Editing a nanobody against a bacterial nucleotidyltransferase domain-containing protein

Target sequence: MRQIISYGSVKTIYIDKEKVLKELKKVAEEAQKNFPEIKEIILFGSFAKGEQTGLSDLDIFIVAENQPSNPFERIKPYFNFFADKLKIAIDIIIVTPEEKESFKEMLKDSLILITRT

Starting nanobody, numbered sequentially along the chain: QVQLVESGGGLVQAGGSLRLSCAASRSSVRIFGMGWYRQAPGKQRELVADITNKGLTIYADSVKGRFTIARDNAKNTAYLQMNSLKPEDTAVYYCNAFIEGRGLEELWGQGTQVTVSS

A model of the two together, with the target as the first chain:
Amino acid sequence: MRQIISYGSVKTIYIDKEKVLKELKKVAEEAQKNFPEIKEIILFGSFAKGEQTGLSDLDIFIVAENQPSNPFERIKPYFNFFADKLKIAIDIIIVTPEEKESFKEMLKDSLILITRT
Amino acid sequence: QVQLVESGGGLVQAGGSLRLSCAASRSSVRIFGMGWYRQAPGKQRELVADITNKGLTIYADSVKGRFTIARDNAKNTAYLQMNSLKPEDTAVYYCNAFIEGRGLEELWGQGTQVTVSS
């Protein structure tokens, strides 16, 4: 068990990876229902590779249709949704399906959480 | 509480270069995206470049190949290298950052004039 807050501060000295991933999968399933444009939600970075520490962020990669070009407008709704529901610091990247190809290397050791058929 | 401190603007001849800097004060707040927008008189503020804390960059088409954005996460500072400047690049350049507040919020610098003379 560990404890972290992205908008206040509570620090944890260790991370229970299985519990974090279980909670993340639950929140990702809720996001899919709340945001119809989402095609995929993917975990990448240290947590996906098993290299996480007690200070690691959750690195979340979302593929979604019909995204604005303005970076803030693109990420704000998804950042707020995940940050509100997760007690660990997050980083989030939003791309369209057309943009996804450019990130193949970043996603090499990633874990797909959600895929919409 | 977090302030963006901008520097590096000025007057330059066409074909010249400038480097803008934007440093965030008080780094207790997580800073995600950093970048620049610009606004010429009578025009809307437009995105110039943005860089995430993972180093991913976005550029406006009008500056691709001429401008480069970079970031030093240890210093919470972004840099915009502007090469091959044109009179059309004349504008006030505003630093922008995304921060944690009650949700994701934008923070803006005071603006720095860049004037490119022919």

All structures and binding effects described here are inferred by computation, and none has been measured.

1. Q: What does Thr52Asn + Phe98His, in CDR2 and CDR3, do to the starting binder? A: The variant is more likely to bind, by the model, and becomes the parent. Thr52 has no lasting contact, whereas Asn52 grazes the target's strand residue Ile93. His98 keeps a flat ring against the target's helical Pro71 and Phe72, but gives up the contact Phe98 makes with Ile75. These small shifts do not explain the gain or show which edit supplies it.

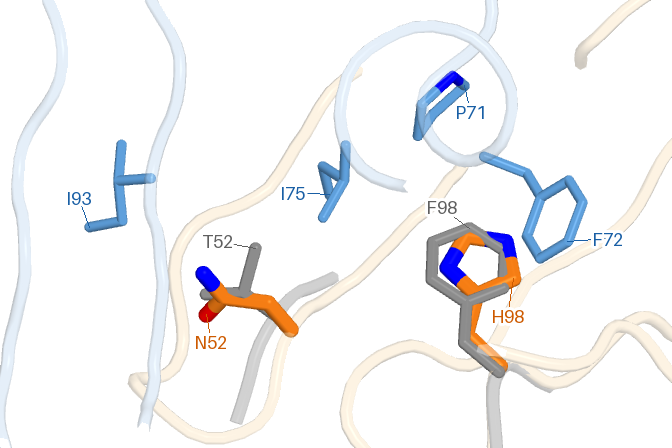
Thr52Asn + Phe98His, with old side chains in gray, new ones in orange, and target Pro71, Phe72, Ile75 and Ile93 in blue. Throughout, dashed lines are the polar contacts of just the one model drawn; only those that persist from model to model count as bonds in the text.

2. Q: How does Glu100Asp + Glu106Met in CDR3 fare? A: It is predicted to diminish binding sharply, so the parent stays. In the parent, Glu100 rests against target Phe79 and Glu106 against Phe72, probably through their carbon stems. One edit shortens a side chain and the other removes a charge. The variant cannot be placed reliably on the target, so its contacts are unknown.

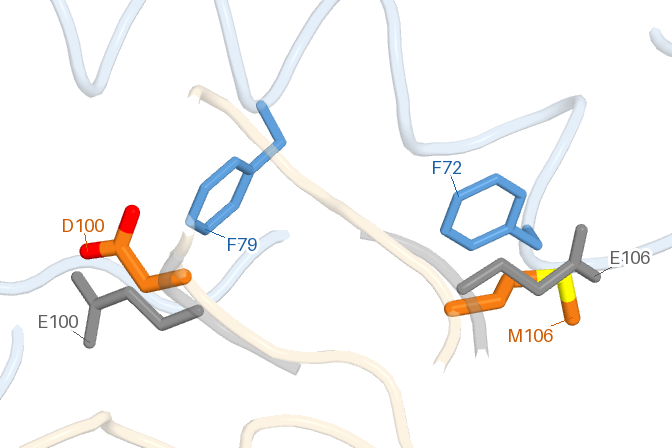
Glu100Asp + Glu106Met beside target Phe72 and Phe79.

3. Q: What follows from Asn53Arg in CDR2? A: This edit is expected to enhance affinity and is carried forward. Asn53 hydrogen-bonds to the target's strand residue Asp91, while Arg53 forms salt bridges with both Asp91 and the loop residue Asp57. A long, positive side chain seems well matched to this acidic patch. Binder Lys54 also picks up target Phe44, although it and binder Phe32 stop pressing against Asp91.

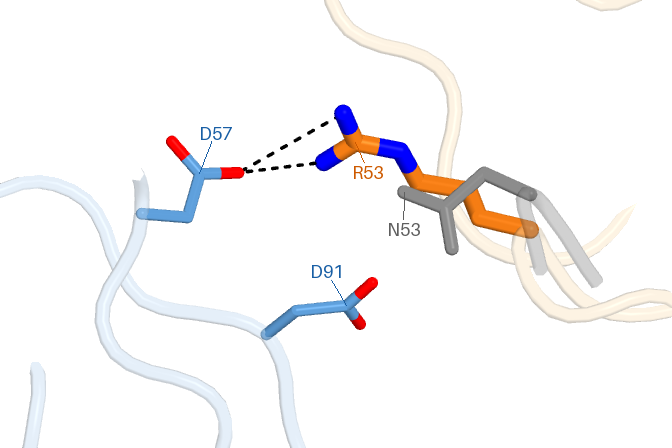
Asn53Arg with target Asp57 and Asp91.

4. Q: What about Leu56Ile + Ile58Val, both in CDR2? A: The pair is predicted to boost binding, giving a new parent. Ile56 meets the same hydrophobic target residues as Leu56: Ile93, Phe103 and Met106. Position 58 trades a light touch on target Pro71 for one on Ser69, and binder Lys54 gains contact with Ile93. The altered branching and smaller bulk may let the loop settle more snugly, but neither edit can be credited alone.

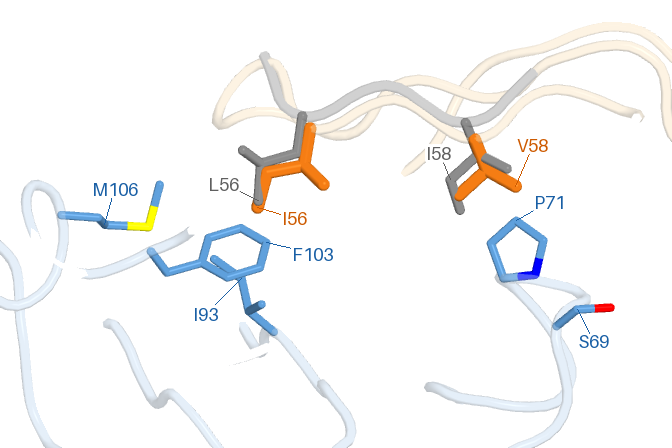
Leu56Ile + Ile58Val with target Ser69, Pro71, Ile93, Phe103 and Met106.

5. Q: What does Phe32Tyr in CDR1 do? A: Predicted binding is essentially unchanged, and the parent is kept. Phe32 lies against target Phe79 and Asp91 in this parent; Tyr32 keeps only Phe79, while binder Arg53 moves against Asp91. Binder Arg30 loses its hydrogen bond to the backbone of target Ile90, and Leu104 loses target Ile75. The ring appears to tolerate a hydroxyl without profiting from it.

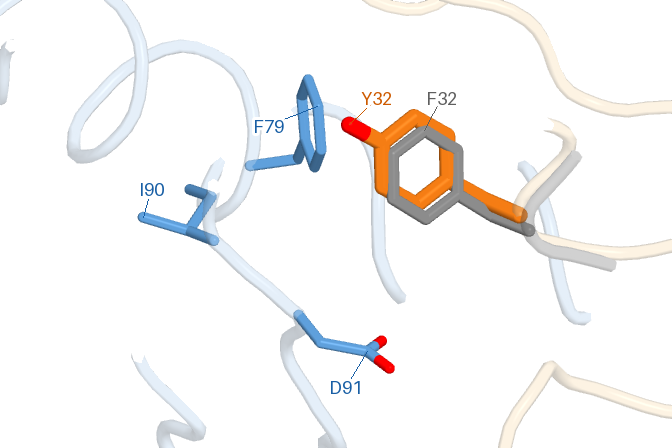
Phe32Tyr with target Phe79, Ile90 and Asp91.

6. Q: How does Phe32Asp + Arg53Tyr, spanning CDR1 and CDR2, compare? A: By the model, this variant is far less likely to bind, and it is dropped. No dependable complex emerges. Asp32 would replace the ring on target Phe79 with a negative charge near Asp91, and Tyr53 cannot reproduce the salt bridges to target Asp57 and Asp91. Either could plausibly hurt.

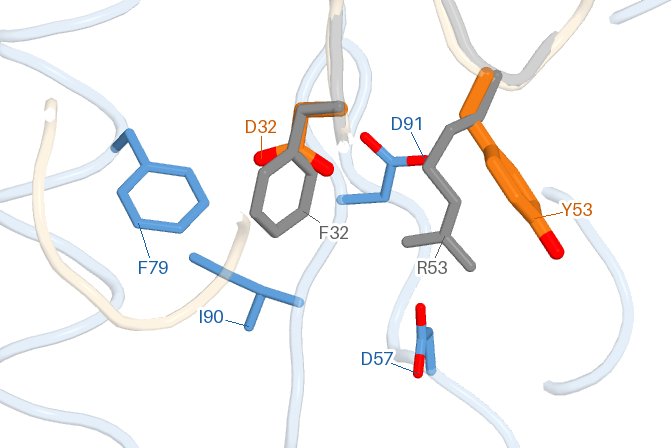
Phe32Asp + Arg53Tyr laid onto the parent's pose, with target Asp57, Phe79, Ile90 and Asp91.

7. Q: What comes of Gly103Asn + Leu104Phe in CDR3? A: A large reduction in affinity is expected, and the parent stands. Its Gly103 skims target Asn80, while Leu104 nestles among Phe72, Ile75, Lys76 and Phe79 on the target helix, its backbone hydrogen-bonded to Asn80. The variant's position on the target is uncertain. Added bulk or the loss of glycine's flexibility might disturb this loop.

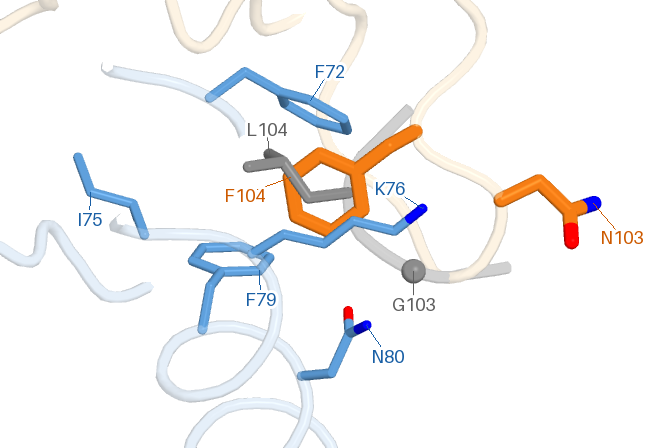
Gly103Asn + Leu104Phe with target Phe72, Ile75, Lys76, Phe79 and Asn80.

8. Q: What is the effect of Ile56Leu + His98Tyr, in CDR2 and CDR3? A: The combination is predicted to diminish binding and is not kept. Leu56 retains target Ile93, Phe103 and Met106, but Tyr98 holds only Phe72, losing Pro71. The bond from binder Arg30 to the target's Ile90 backbone disappears, as does the contact of binder Lys54 with Ile93. Tyrosine may fit less well than histidine, though the return to leucine could contribute.

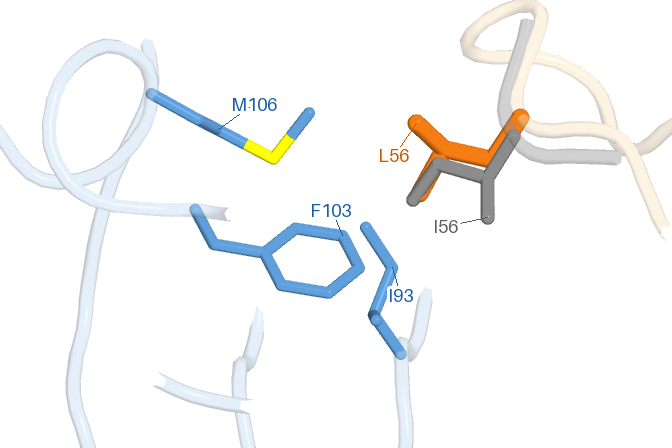
Ile56Leu with target Ile93, Phe103 and Met106.

9. Q: What happens when Arg53Asn + His98Phe restores two starting residues? A: The variant is less likely to bind, by the model, so Arg53 and His98 stay. Asn53 offers a hydrogen bond to target Asp91 in place of the salt bridges to Asp57 and Asp91. Phe98 meets target Pro71 and Phe72 just as histidine does, and binder Lys54 loses Ile93. Given variant 3, the missing charge is a likely cause.

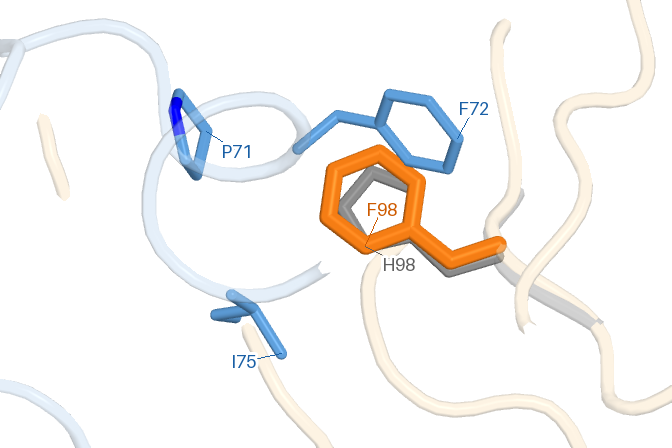
His98Phe with target Pro71, Phe72 and Ile75.

10. Q: How does Asn52Val + Gly103Ser, in CDR2 and CDR3, turn out? A: It is expected to reduce affinity greatly and is set aside. Val52 loses the faint contact with target Ile93, while Ser103 skims Asn80 as glycine does. Binder Phe32 gains target Ile75 and Ile92, but Arg30 loses its bond to Ile90, and Lys54 leaves Phe44 and Ile93. Such scattered changes suggest altered loop shapes, without revealing which edit is responsible.

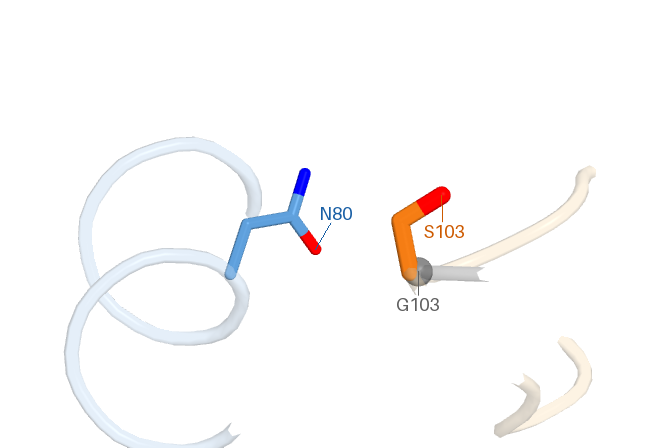
Gly103Ser beside target Asn80.

11. Q: What does His98Thr in CDR3 do on its own? A: The model makes this variant much less likely to bind, and His98 remains. Thr98 keeps target Phe72 but loses Pro71. Binder Leu104 also loses its backbone hydrogen bond to target Asn80, and Lys54 parts from Ile93. A short, branched side chain probably cannot fill the space against Pro71 and Phe72 as a flat ring can.

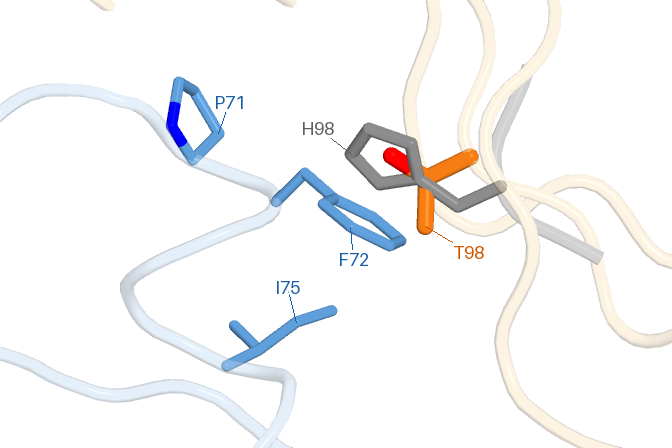
His98Thr with target Pro71, Phe72 and Ile75.

12. Q: And Val58Tyr + His98Trp, in CDR2 and CDR3? A: Binding is predicted to diminish steeply, leaving the parent in place. Its Val58 brushes target Ser69, and His98 lies against Pro71 and Phe72. Both edits bring larger side chains to this short stretch of the target. Crowding is a reasonable guess, but the modelled complex is too uncertain to confirm it.

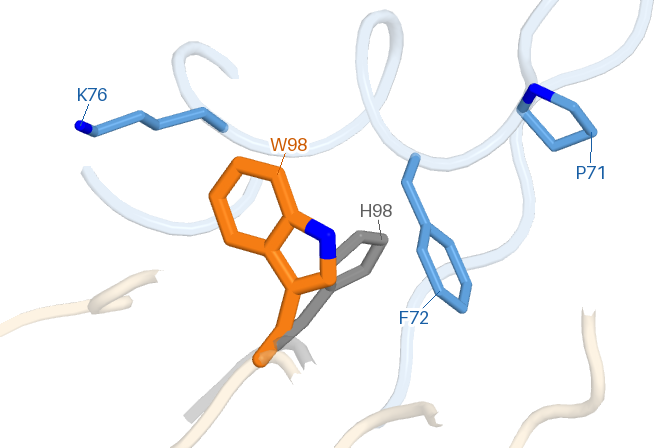
His98Trp with target Pro71, Phe72 and Lys76.

13. Q: What results from Arg30Asn + Glu100Ile, in CDR1 and CDR3? A: The pair is expected to reduce affinity substantially and is discarded. Arg30 makes a salt bridge to target Asp57 and a hydrogen bond to the Ile90 backbone; Asn30 holds neither. Ile100 still meets target Phe79. Binder Arg53 loses its bridge to Asp91, Lys54 shifts from Ile93 onto Asp91, and Phe32 gains Ile75 and Ile92. Weaker charge pairing is the likeliest explanation, though Ile100 may share the blame.

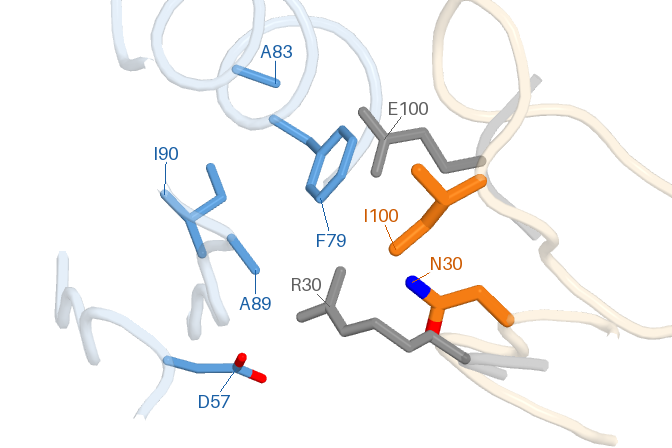
Arg30Asn + Glu100Ile with target Asp57, Phe79, Ala83, Ala89 and Ile90.

14. Q: Where does Phe32Asn + Glu100Asp, in CDR1 and CDR3, lead? A: This variant is less likely to bind, by the model, and the parent continues. Asn32 only grazes target Ile75, Phe79, Ile90 and Asp91, where Phe32 sits firmly against Phe79 and Asp91. Asp100 keeps Phe79. Binder Arg30 gains target Ala89 and a salt bridge to Asp91, apparently too little to compensate. Since Asp100 permits a defined complex here, the trouble in variant 2 may involve the Glu106Met edit.

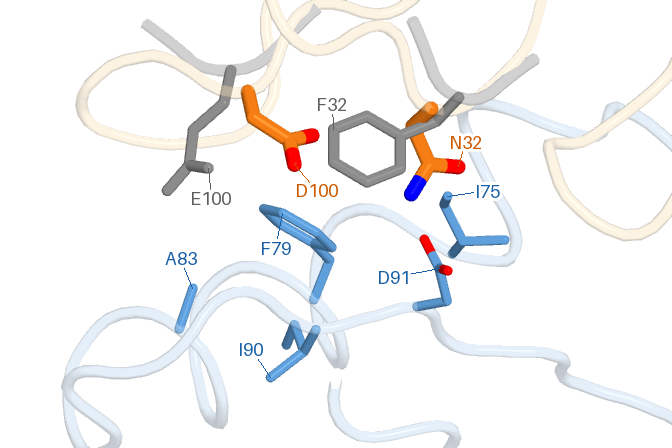
Phe32Asn + Glu100Asp with target Ile75, Phe79, Ala83, Ile90 and Asp91.

15. Q: How does Leu104Tyr in CDR3 perform? A: Expected affinity stays about level, and the edit is not adopted. Tyr104 keeps leucine's contacts with target Phe72, Ile75, Lys76 and Phe79, along with the backbone bond to Asn80. Binder Arg30 gains target Ala89 while Lys54 loses Ile93. This helical surface seems to accept an aromatic ring as readily as a branched aliphatic chain.

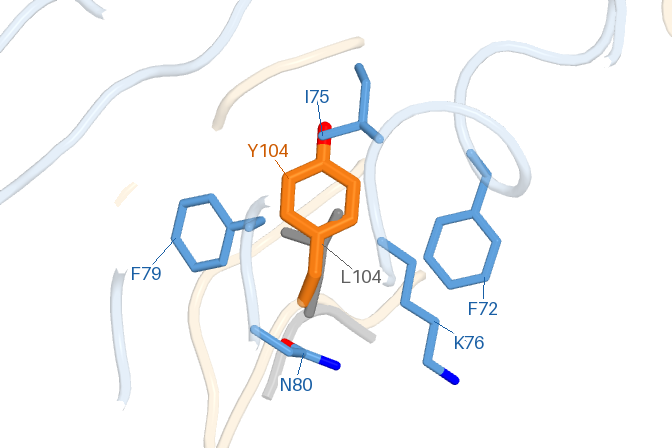
Leu104Tyr with target Phe72, Ile75, Lys76, Phe79 and Asn80.

16. Q: What does Phe32Val + Arg53Lys, in CDR1 and CDR2, bring? A: These edits are predicted to diminish binding, so neither is kept. Val32 retains target Phe79 but not Asp91, and Lys53 bridges to Asp57 alone. Binder Lys54 loses target Ile93, and Leu104 loses Ile75. Lysine preserves the charge, but its compact tip may span the aspartates less well than arginine's broad one; valine also offers less surface than a ring.

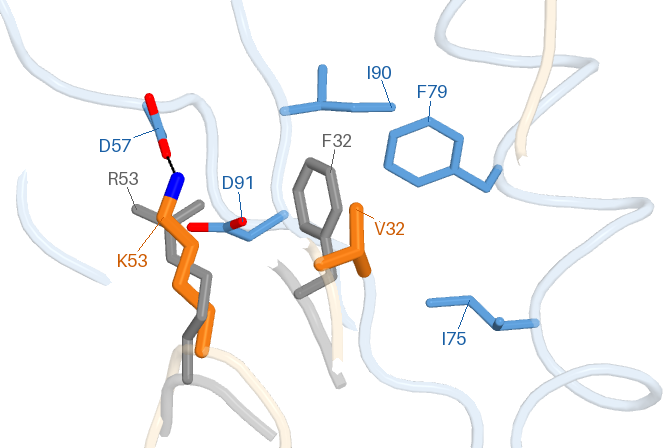
Phe32Val + Arg53Lys with target Asp57, Ile75, Phe79, Ile90 and Asp91.

17. Q: What is the outcome of Arg53Gly + Leu104Phe, in CDR2 and CDR3? A: Affinity is expected to fall, and the parent holds. Gly53 forfeits the salt bridges to target Asp57 and Asp91, and binder Lys54 loses Ile93. Phe104 preserves all of leucine's contacts with the target helix. That points to the missing arginine here, and suggests that Gly103Asn contributes to the result in variant 7.

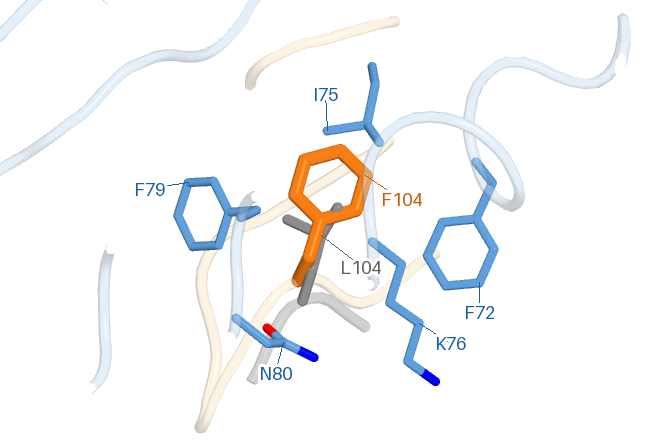
Leu104Phe with target Phe72, Ile75, Lys76, Phe79 and Asn80.

18. Q: How does Leu104Glu in CDR3 compare? A: It leaves the binder far less likely to bind, by the model, and is rejected. No trustworthy arrangement on the target is found. Glutamate would put a charge against target Phe72, Ile75 and Phe79, where leucine, tyrosine and phenylalanine all fit. Shielding that charge from water probably costs more than nearby Lys76 can repay.

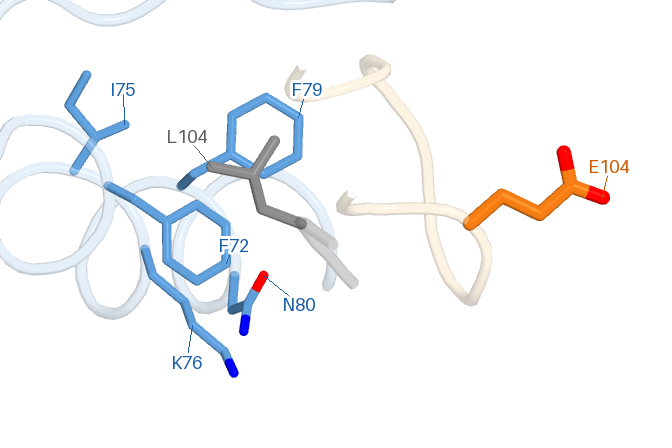
Leu104Glu laid onto the parent's pose, with target Phe72, Ile75, Lys76, Phe79 and Asn80.

19. Q: What does Phe32Ile + Glu106Asp, in CDR1 and CDR3, do? A: The model predicts diminished binding, and the parent is retained. Ile32 keeps target Phe79 but loses Asp91, while Asp106 still meets Phe72. Binder Arg30 gains Ala89 and a bridge to Asp91, and Arg53 presses against Asp91, but Lys54 leaves Phe44 and Ile93. Losing the ring at position 32 may matter, although the shorter Asp106 cannot be excluded.

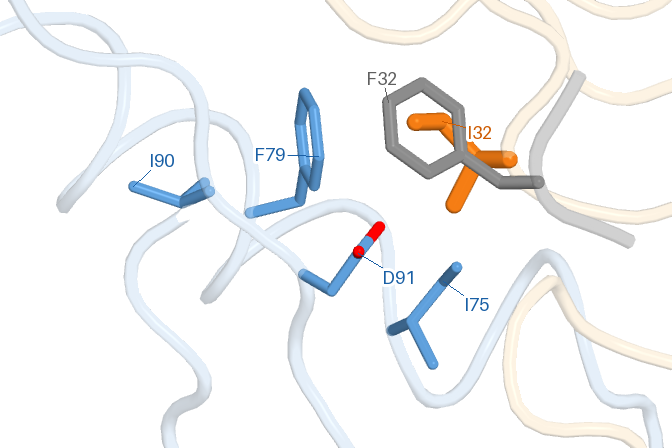
Phe32Ile with target Ile75, Phe79, Ile90 and Asp91.

The best design overall is variant 4, carrying Thr52Asn + Asn53Arg + Leu56Ile + Ile58Val + Phe98His. It is far more likely to bind than the starting nanobody, by the model, and its interface is predicted with confidence.

Final sequence: QVQLVESGGGLVQAGGSLRLSCAASRSSVRIFGMGWYRQAPGKQRELVADINRKGITVYADSVKGRFTIARDNAKNTAYLQMNSLKPEDTAVYYCNAHIEGRGLEELWGQGTQVTVSS

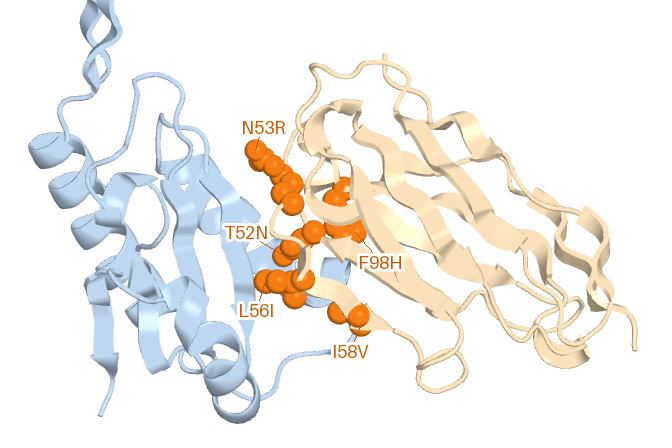
The final complex, with the target in pale blue, the binder in pale orange, and side chains that differ from the start as orange spheres.

Against the target's acidic Asp57, Asp59 and Asp91, the predictions favor long, positive side chains at binder positions 30, 53 and 54. Arg53 has the clearest support, since it helps as a lone edit and every variant replacing it fares worse. Beside these, binder Ile56 supplies a hydrophobic side chain for target Ile93, Phe103 and Met106.

Along the target helix from Pro71 to Asn80, the predictions favor leucine or tyrosine at binder position 104, a compact ring such as histidine at 98, and phenylalanine or tyrosine at 32. Binder Glu100 and Glu106 rest on target Phe79 and Phe72. Framework Tyr37 hydrogen-bonds to target Asn70, and binder Leu47 and Asp50 flank Pro71, though these three are never varied.

The clearest things to avoid are glutamate at binder position 104 and threonine at 98. On evidence from paired edits only, the predictions also discourage losing Arg30, removing the ring at 32, replacing Gly103, and placing bulky rings at 58 and 98 together.